The target is the calponin-homology (CH) domain of human dystrophin: DVQKKTFTKWVNAQFSKFGKQHIENLFSDLQDGRRLLDLLEGLTGQKLPKEKGSTRVHALNNVNKALRVLQNNNVDLVNIGSTDIVDGNHKLTLGLIWNIILHWQ

The starting antibody Fv, numbered sequentially along each chain, is: VH: EVQLVQSGAEVKKPGASVKVSCKASGYEFILYNIHWVRQAPGQGLEWIGYIKPVFDQKTYARKFQGRVTMTADTSTSTVYMELSSLRSEDTAVYYCARTRTIKYNDLAYWGQGTLVTVSS VL: DVQVTQSPSSLSASVGDRVTITCRSSQSLLDSSGKNRLSWYLHKPGKAPQLLIYEASKRASGVPDRFSGSGSGTDFTLTISSLQPEDFATYYCQQTLRVPLTFGQGTKVEIK

Structure prediction before any mutation:
């Protein structure tokens, strides 16, 4: 709960810097991978196009793209897969965001 | 501004325990690690361990394993260090310190210190 | 454990002197990103330690430019280019690469 509030605050501080809309719920709002790509686009400066559709396969593709960008930036992703994020796994979503914070903060 | 405010001086007998508090303010408490460092009279600085409040993860120097417990209370933004089975050589000023960054262990912000005296 | 050893243990100096303190580590302090994980602190009796230098050579916020750090791997130096009255203190290096995060034994800089 404290982790969720604090990590959400951090992500939204980045979104404010990038001129992007804030998220409300860390676990549900990252499931389709679109906001994760928004975050990484701002942090890396690289354009990261999103899938045009909204199916589970589209969400998995978005999250896989995000994970690939993180791996290319040497972010530790041990035991975090795209299905974990799309399914809204609390522990693994928090772990992903923590590793992003650790790398870019 | 970042501040770390520690509890007051303690006098203890050998075999007792002491619990020193470190109240943090001015930053996002759970994101930064808090280290504990002591200095016995006439001695140098000695690293005791740290706590990562974000995951309630603790790491202690081997010398203190089994005698030290570090905890964090996120509702009050306070870290505690408890040292048990006190001996006269534990007499020291105990400092809490926060890292400069989230990732690295340079100790940029320090509490004022807490004198713990162990005497019979 | 990684040991760090300072030299000298103490020295006497006058205001305006150039002071050099060395720190030698039992193992290389280069991390995987090529940065030296060594910090320097100033400590006066009755006060909390103050971070002076991190990453071997980078000055912490608010630290005057008369303080500089150098070195790489196992050998590091803190230099005070022109000693000021407020600089009489004990100085410590600390390796921050591997737990336990060991301090040097300290170098006491005293007024001559």
């Amino acid at each position: 709960d404290v982790q969720k509030k604090t990590f959400t605050k951090w992500v939204n501080a980045q979104f404010s810097k990038f001129g992007k809309q804030h998220i409300e719920n860390l676990f549900s709002d990252l499931q389709d991978g679109r906001r994760l790509l928004d975050l990484l686009e701002g942090l890396t400066g690289q354009k990261l196009p999103k899938e045009k559709g909204s199916t589970r396969v589209h969400a998995l593709n978005n999250v896989n793209k995000a994970l690939r960008v993180l791996q290319n930036n040497n972010v530790d992703l041990v035991n975090i897969g795209s299905t974990d994020i799309v399914d809204g796994n609390h522990k693994l979503t928090l772990g992903l965001i923590w590793n992003i914070i650790l790398h870019w903060q | 501004e970042v501040q770390l405010v520690q509890s007051g001086a303690e006098v203890k007998k050998p075999g007792a325990s002491v619990k020193v508090s470190c109240k943090a303010s001015g930053y996002e408490f759970i994101l930064y690690n808090i280290h504990w460092v002591r200095q016995a009279p006439g001695q140098g600085l000695e690293w005791i361990g740290y706590i990562k409040p974000v995951f309630d993860q603790k790491t202690y120097a081997r010398k203190f394993q089994g005698r030290v417990t570090m905890t964090a209370d996120t509702s009050t933004s306070t870290v505690y260090m408890e040292l048990s089975s006190l001996r006269s050589e534990d007499t020291a000023v105990y400092y809490c310190a926060r890292t400069r960054t989230i990732k690295y262990n340079d100790l940029a912000y320090w509490g004022q210190g807490t004198l713990v005296t162990v005497s019979s | 454990d990684v040991q760090v050893t300072q030299s000298p243990s103490s020295l006497s100096a006058s205001v305006g002197d150039r002071v050099t303190i060395t720190c030698r580590s039992s193992q290389s302090l280069l991390d995987s990103s090529g940065k030296n994980r060594l910090s320097w602190y100033l400590h006066k009796p009755g006060k909390a330690p103050q971070l002076l230098i991190y990453e071997a050579s980078k000055r912490a916020s608010g630290v005057p430019d008369r303080f500089s750090g150098s070195g790489s791997g196992t050998d590091f130096t803190l230099t005070i280019s022109s000693l000021q009255p407020e600089d009489f203190a004990t100085y410590y290096c600390q390796q921050t690469l591997r737990v336990p995060l060991t301090f040097g034994q300290g170098t006491k800089v005293e007024i001559k």

All structures and binding changes are computed rather than measured, with each outcome reflecting how a structure prediction model scores that variant's interface.

The first trial makes the replacement VH V54Q in CDR-H2, where valine rests against target F7 and W98 and forms a backbone hydrogen bond with target Q3. Predicted affinity falls sharply, so the starting design remains the baseline. The variant has no reliable pose, but a longer, polar side chain plausibly suits this aromatic patch poorly.

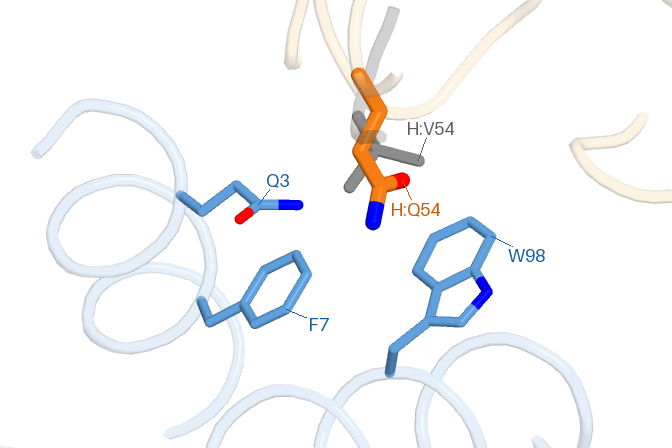
VH V54Q is shown with target Q3, F7 and W98, the old side chain in gray, the new in orange and target residues in blue. The close-ups each come from a single predicted structure, whose polar contacts are dashed; the description keeps to bonds found in a majority of the models.

Trial 2 pairs VH I102P in CDR-H3 with VL K58N in CDR-L2. The isoleucine touches target W98 and Q105, while the lysine makes no lasting contact. The variant scores far above the baseline and takes its place. Proline keeps only the contact with target Q105, but VH L31 now reaches target I101, and VH Y32 hydrogen-bonds to target Q105. VL N58 makes no lasting contact either. Proline's rigid ring may help the neighboring loops settle against the target, although this trial does not separate the replacements.

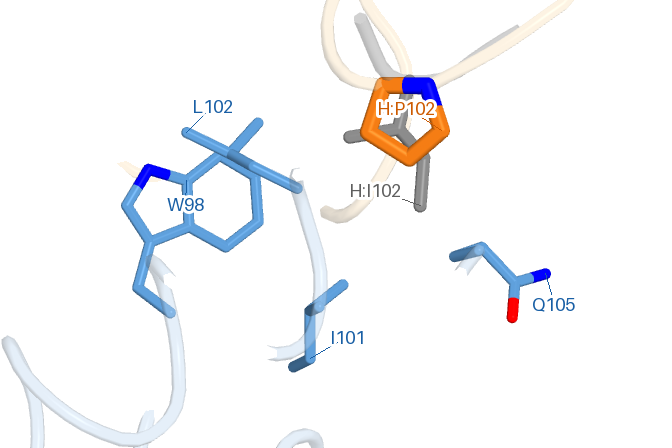
VH I102P is shown with target W98, I101, L102 and Q105.

Trial 3 combines VH V54W and P102Q. The valine lies against target Q3, F7 and W98, and the proline against target Q105. By the score, the pair is far inferior to the baseline. No dependable pose emerges; tryptophan may crowd the valine's site, glutamine may loosen CDR-H3, or both.

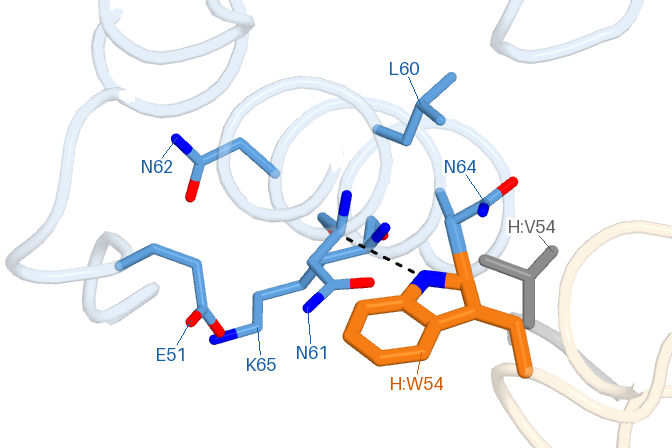
VH V54W is shown near target E51, L60, N61 and K65, with the earlier binder superposed on the new pose.

Trial 4 introduces VH I30V, L31F, N33P and T101I. In CDR-H1, VH I30 covers target V2, Q3 and T6, VH L31 meets target T6, F7 and I101, and VH N33 has no stable partner. VH T101 grazes target Q105. Predicted affinity falls. The shorter VH V30 only brushes target V2 and T6, while VH F31 spreads over target F7, W10, W98, I101 and Q105. VH E28 shifts to target T6, losing its salt bridge with target K9, and VH V54 stops packing against target Q3. These losses seem to outweigh the phenylalanine's wider reach.

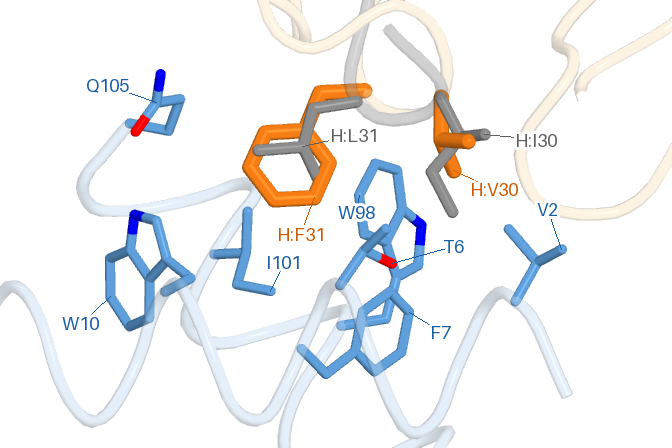
VH L31F and I30V are shown with target V2, T6, F7, W10, W98, I101 and Q105.

Trial 5 tests VH F55N alone, replacing a CDR-H2 ring that leans on target W98. The variant scores slightly above the baseline and is carried forward. Asparagine makes no persistent contact, so the contacts do not explain the gain, but the phenylalanine's packing appears dispensable.

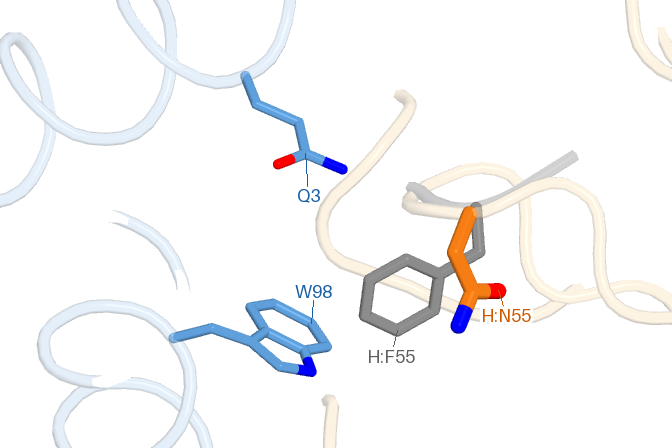
VH F55N is shown with target Q3 and W98.

Trial 6 joins VH A108G in CDR-H3 to VL R37L in CDR-L1 and VL R98K and V99T in CDR-L3. None of the original residues consistently touches the target. Predicted affinity is essentially unchanged, and the baseline stays. The new residues form no stable contacts either, which probably accounts for their lack of effect.

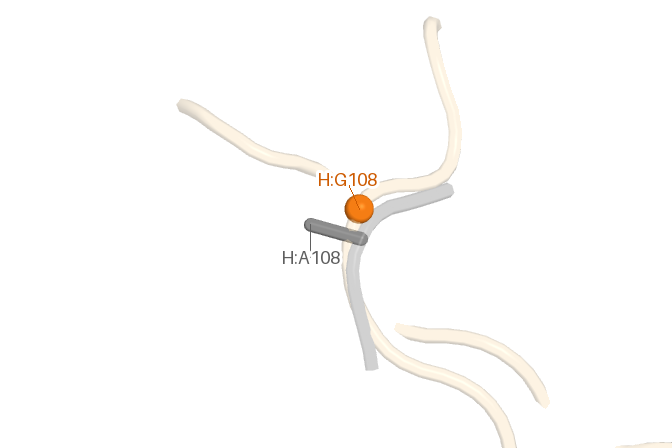
VH A108G is shown, with no target residue close enough to draw.

Trial 7 applies VH N55F and P102I, restoring the starting residues. The asparagine has no regular partner, and the proline sits against target Q105. Predicted affinity falls steeply. Both restored side chains touch target W98, yet VH L31 loses target F7 and I101, and VH Y32 loses its hydrogen bond to target Q105. Because VL N58 is still present and VH position 55 alone had only a slight effect, proline is the likeliest source of the gain in trial 2. A residue can apparently matter most through the contacts it allows others to make.

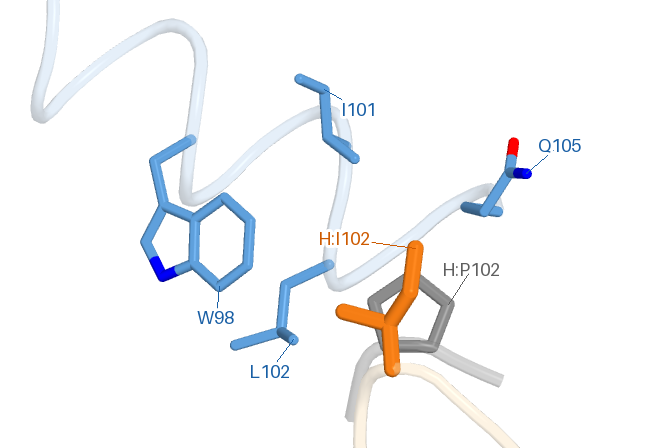
VH P102I is shown with target W98, I101, L102 and Q105.

Trial 8 changes the proline's neighbors with VH T101N and K103V. The threonine lightly touches target Q105, and the lysine skims target L102. The result is far inferior by the score, and the complex cannot be modelled with confidence. Such light contacts hardly explain the drop, which may instead reflect an altered CDR-H3 shape.

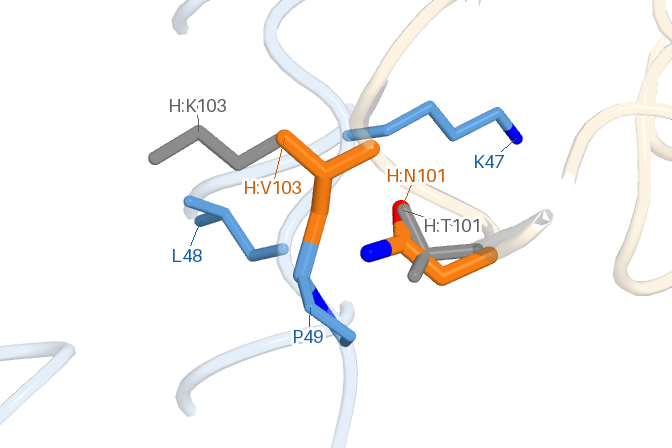
VH K103V and T101N are shown near target K47, L48 and P49, with the earlier binder superposed on the new pose.

Trial 9 makes VH L31M, N33I and A108G together with VL L97Y. Of the original residues, only VH L31 engages the target, at T6, F7, W98 and I101. This combination scores below the baseline. Methionine keeps target T6 and W98 but trades F7 and I101 for W10 and Q105, while VH P102 picks up target I101. The other new residues make no stable contact. As in trial 4, leucine may fit better than a side chain that reaches farther, though neither trial isolates it.

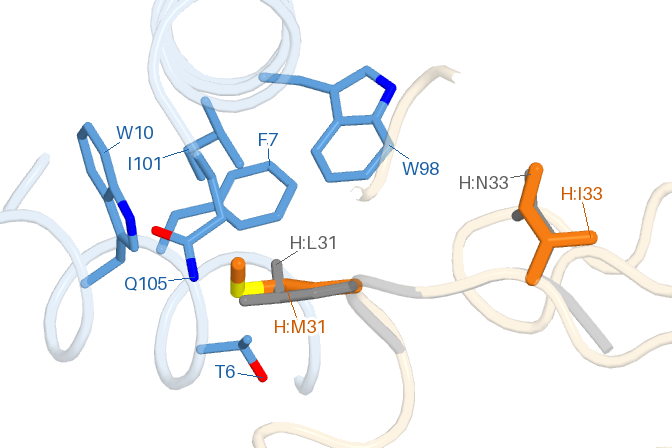
VH L31M and N33I are shown with target T6, F7, W10, W98, I101 and Q105.

Trial 10 brings VH I30F and Y32Q into CDR-H1. The isoleucine lies across target V2, Q3 and T6, and the tyrosine hydrogen-bonds to target Q105. The variant scores far below the baseline, and its pose is uncertain. Phenylalanine may be too bulky for this stretch of helix, and glutamine may not reproduce the tyrosine's reach.

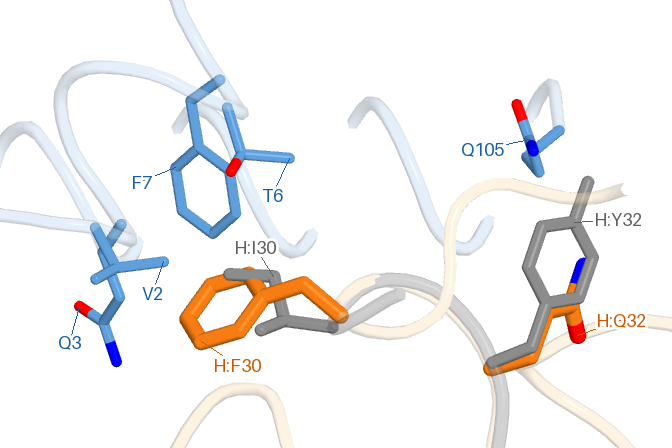
VH I30F and Y32Q are shown with target V2, Q3, T6, F7 and Q105.

Trial 11 takes VL R98K by itself, at an arginine with no sustained target contact. It scores about level with the baseline and is not kept. Lysine preserves the charge and likewise finds no partner, so the interface probably changes little.

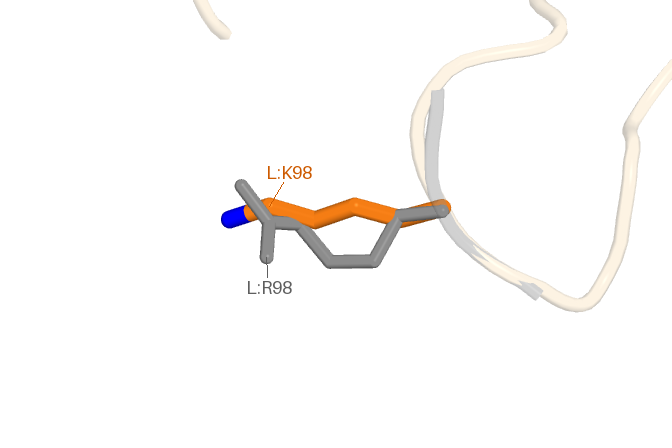
VL R98K is shown, with no target residue close enough to draw.

Trial 12 couples VH I30W with K103I. VH I30 contacts target V2, Q3 and T6, while VH K103 just reaches target L102. A large fall in predicted affinity follows, with no trustworthy pose. Excess bulk at VH position 30 is again a possible cause, as is a branched, uncharged residue in the lysine's place.

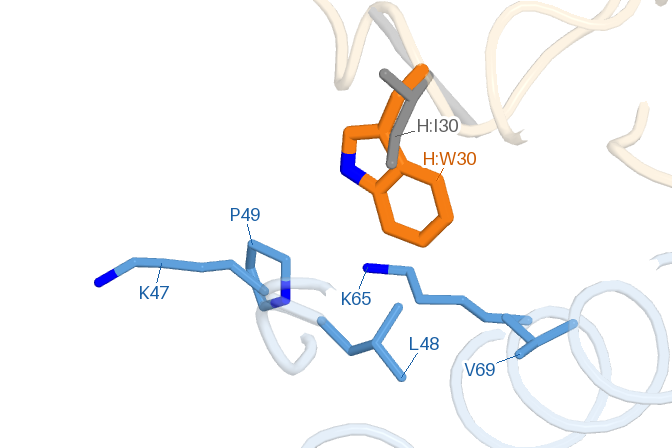
VH I30W is shown near target K47, L48, P49, K65 and V69, with the earlier binder superposed on the new pose.

Trial 13 spans all three VH loops with I30N, Y32H, V54I and P102D. The isoleucine touches target V2, Q3 and T6, the valine meets target Q3, F7 and W98, and the tyrosine and proline both engage target Q105. By the score, this design is greatly inferior. Its placement is unresolved and no single replacement can be blamed, though putting polar or charged groups at nonpolar packing positions is likely costly.

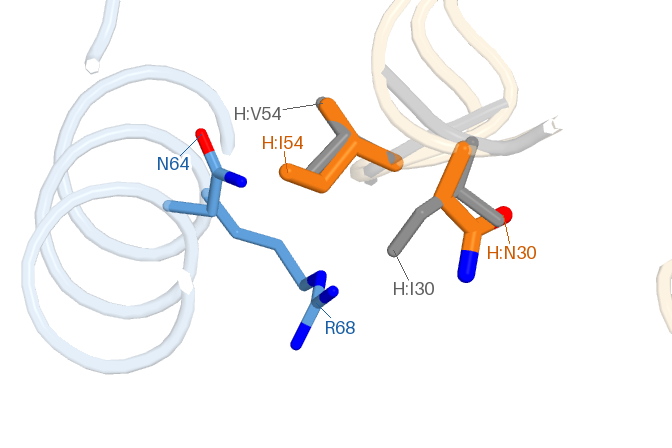
VH V54I and I30N are shown near target N64 and R68, with the earlier binder superposed on the new pose.

Trial 14 makes VH P102Y and K103L, where proline rests on target Q105 and lysine brushes target L102. Predicted affinity falls a long way. No convincing pose is found, and the larger hydrophobic surface presumably cannot make up for the proline's constraint or the lysine's charge.

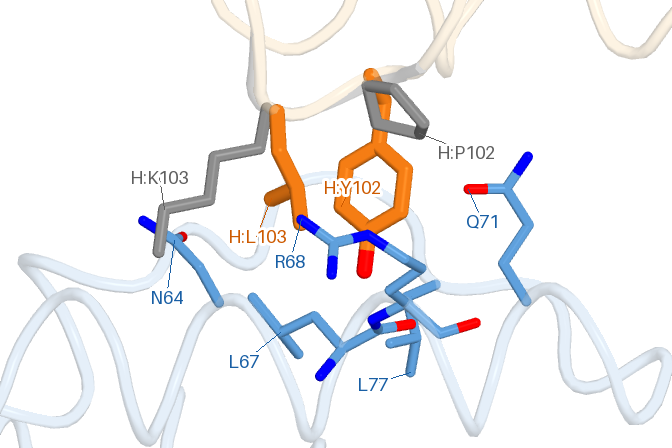
VH P102Y and K103L are shown near target N64, L67, R68, Q71 and L77, with the earlier binder superposed on the new pose.

Trial 15 uses VH P102F and K103L, replacing the same partners of target Q105 and L102. It scores far below the baseline, again without a reliable pose. Since phenylalanine lacks tyrosine's hydroxyl, that group is unlikely to explain the previous result. Ring bulk, the missing proline and the shared VH K103L all remain candidates.

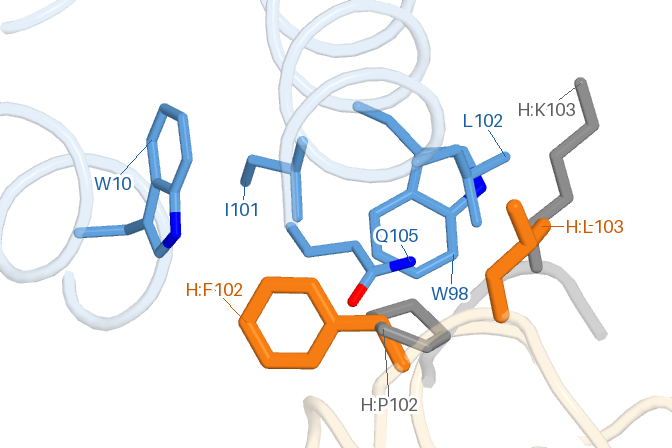
VH P102F and K103L are shown with target W10, W98, I101, L102 and Q105.

Trial 16 introduces VH N33I, N55W, Q57T and A108G, all at residues lacking a stable target contact. Predicted affinity rises slightly, and the variant becomes the baseline. VH W55 lies against target Q3, F7 and W98, while VH V54 gives up packing against target Q3 but keeps its backbone hydrogen bond. The other new residues make no lasting contact. Tryptophan's broad ring may cover this patch more usefully than phenylalanine did, although its contribution is not isolated.

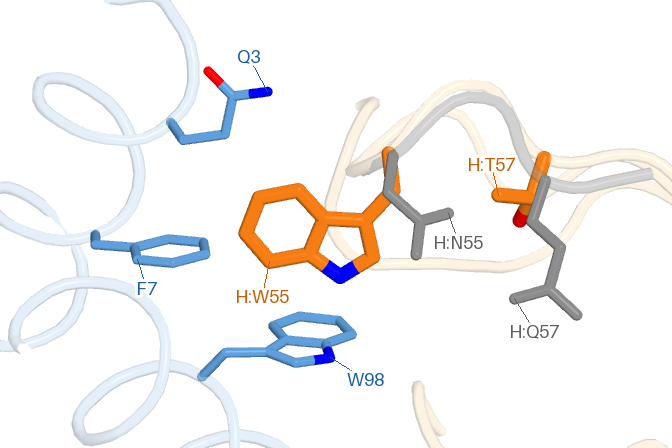
VH N55W and Q57T are shown with target Q3, F7 and W98.

The design from trial 16 is the best overall, scoring far above the start with a confidently predicted interface. Relative to the start, it carries VH N33I, F55W, Q57T, I102P and A108G, plus VL K58N.

Its sequence is: VH: EVQLVQSGAEVKKPGASVKVSCKASGYEFILYIIHWVRQAPGQGLEWIGYIKPVWDTKTYARKFQGRVTMTADTSTSTVYMELSSLRSEDTAVYYCARTRTPKYNDLGYWGQGTLVTVSS VL: DVQVTQSPSSLSASVGDRVTITCRSSQSLLDSSGKNRLSWYLHKPGKAPQLLIYEASNRASGVPDRFSGSGSGTDFTLTISSLQPEDFATYYCQQTLRVPLTFGQGTKVEIK

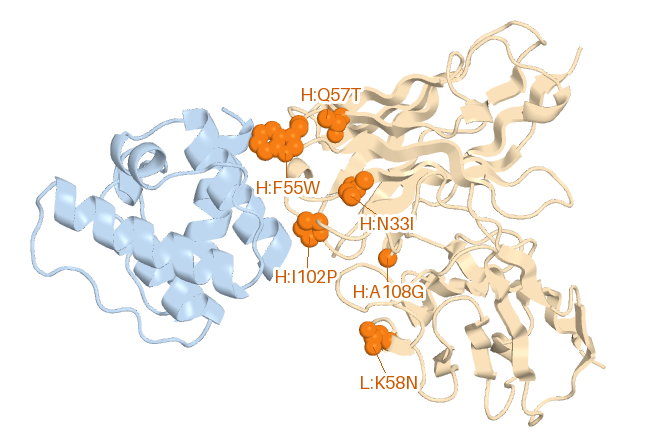
The whole final complex is shown with the target in pale blue, the binder in pale orange and side chains that differ from the start as orange spheres.

The predictions favor a binder whose VH loops fit closely over the target's largely nonpolar helical surface. In CDR-H1, they favor medium aliphatic side chains, with VH I30 on target V2, Q3 and T6 and VH L31 on target T6, F7 and I101. Polar links flank these, from the acidic VH E28 to target K9 and from VH Y32 to target Q105. In CDR-H2, the compact VH V54 suits target F7 and W98, while VH position 55 is more permissive, with tryptophan possibly adding a little. In CDR-H3, the preference is for a rigid VH P102 beside target Q105, with VH K103 retained beside target L102.

The predictions disfavor glutamine at VH position 54. They also disfavor bulky aromatics at VH positions 30, 54 and 102, and the loss of VH L31, P102 or K103, although that evidence comes from combined replacements. The VL positions tested appear to offer little, and extra contacts at one position seem a poor trade when they disturb those nearby.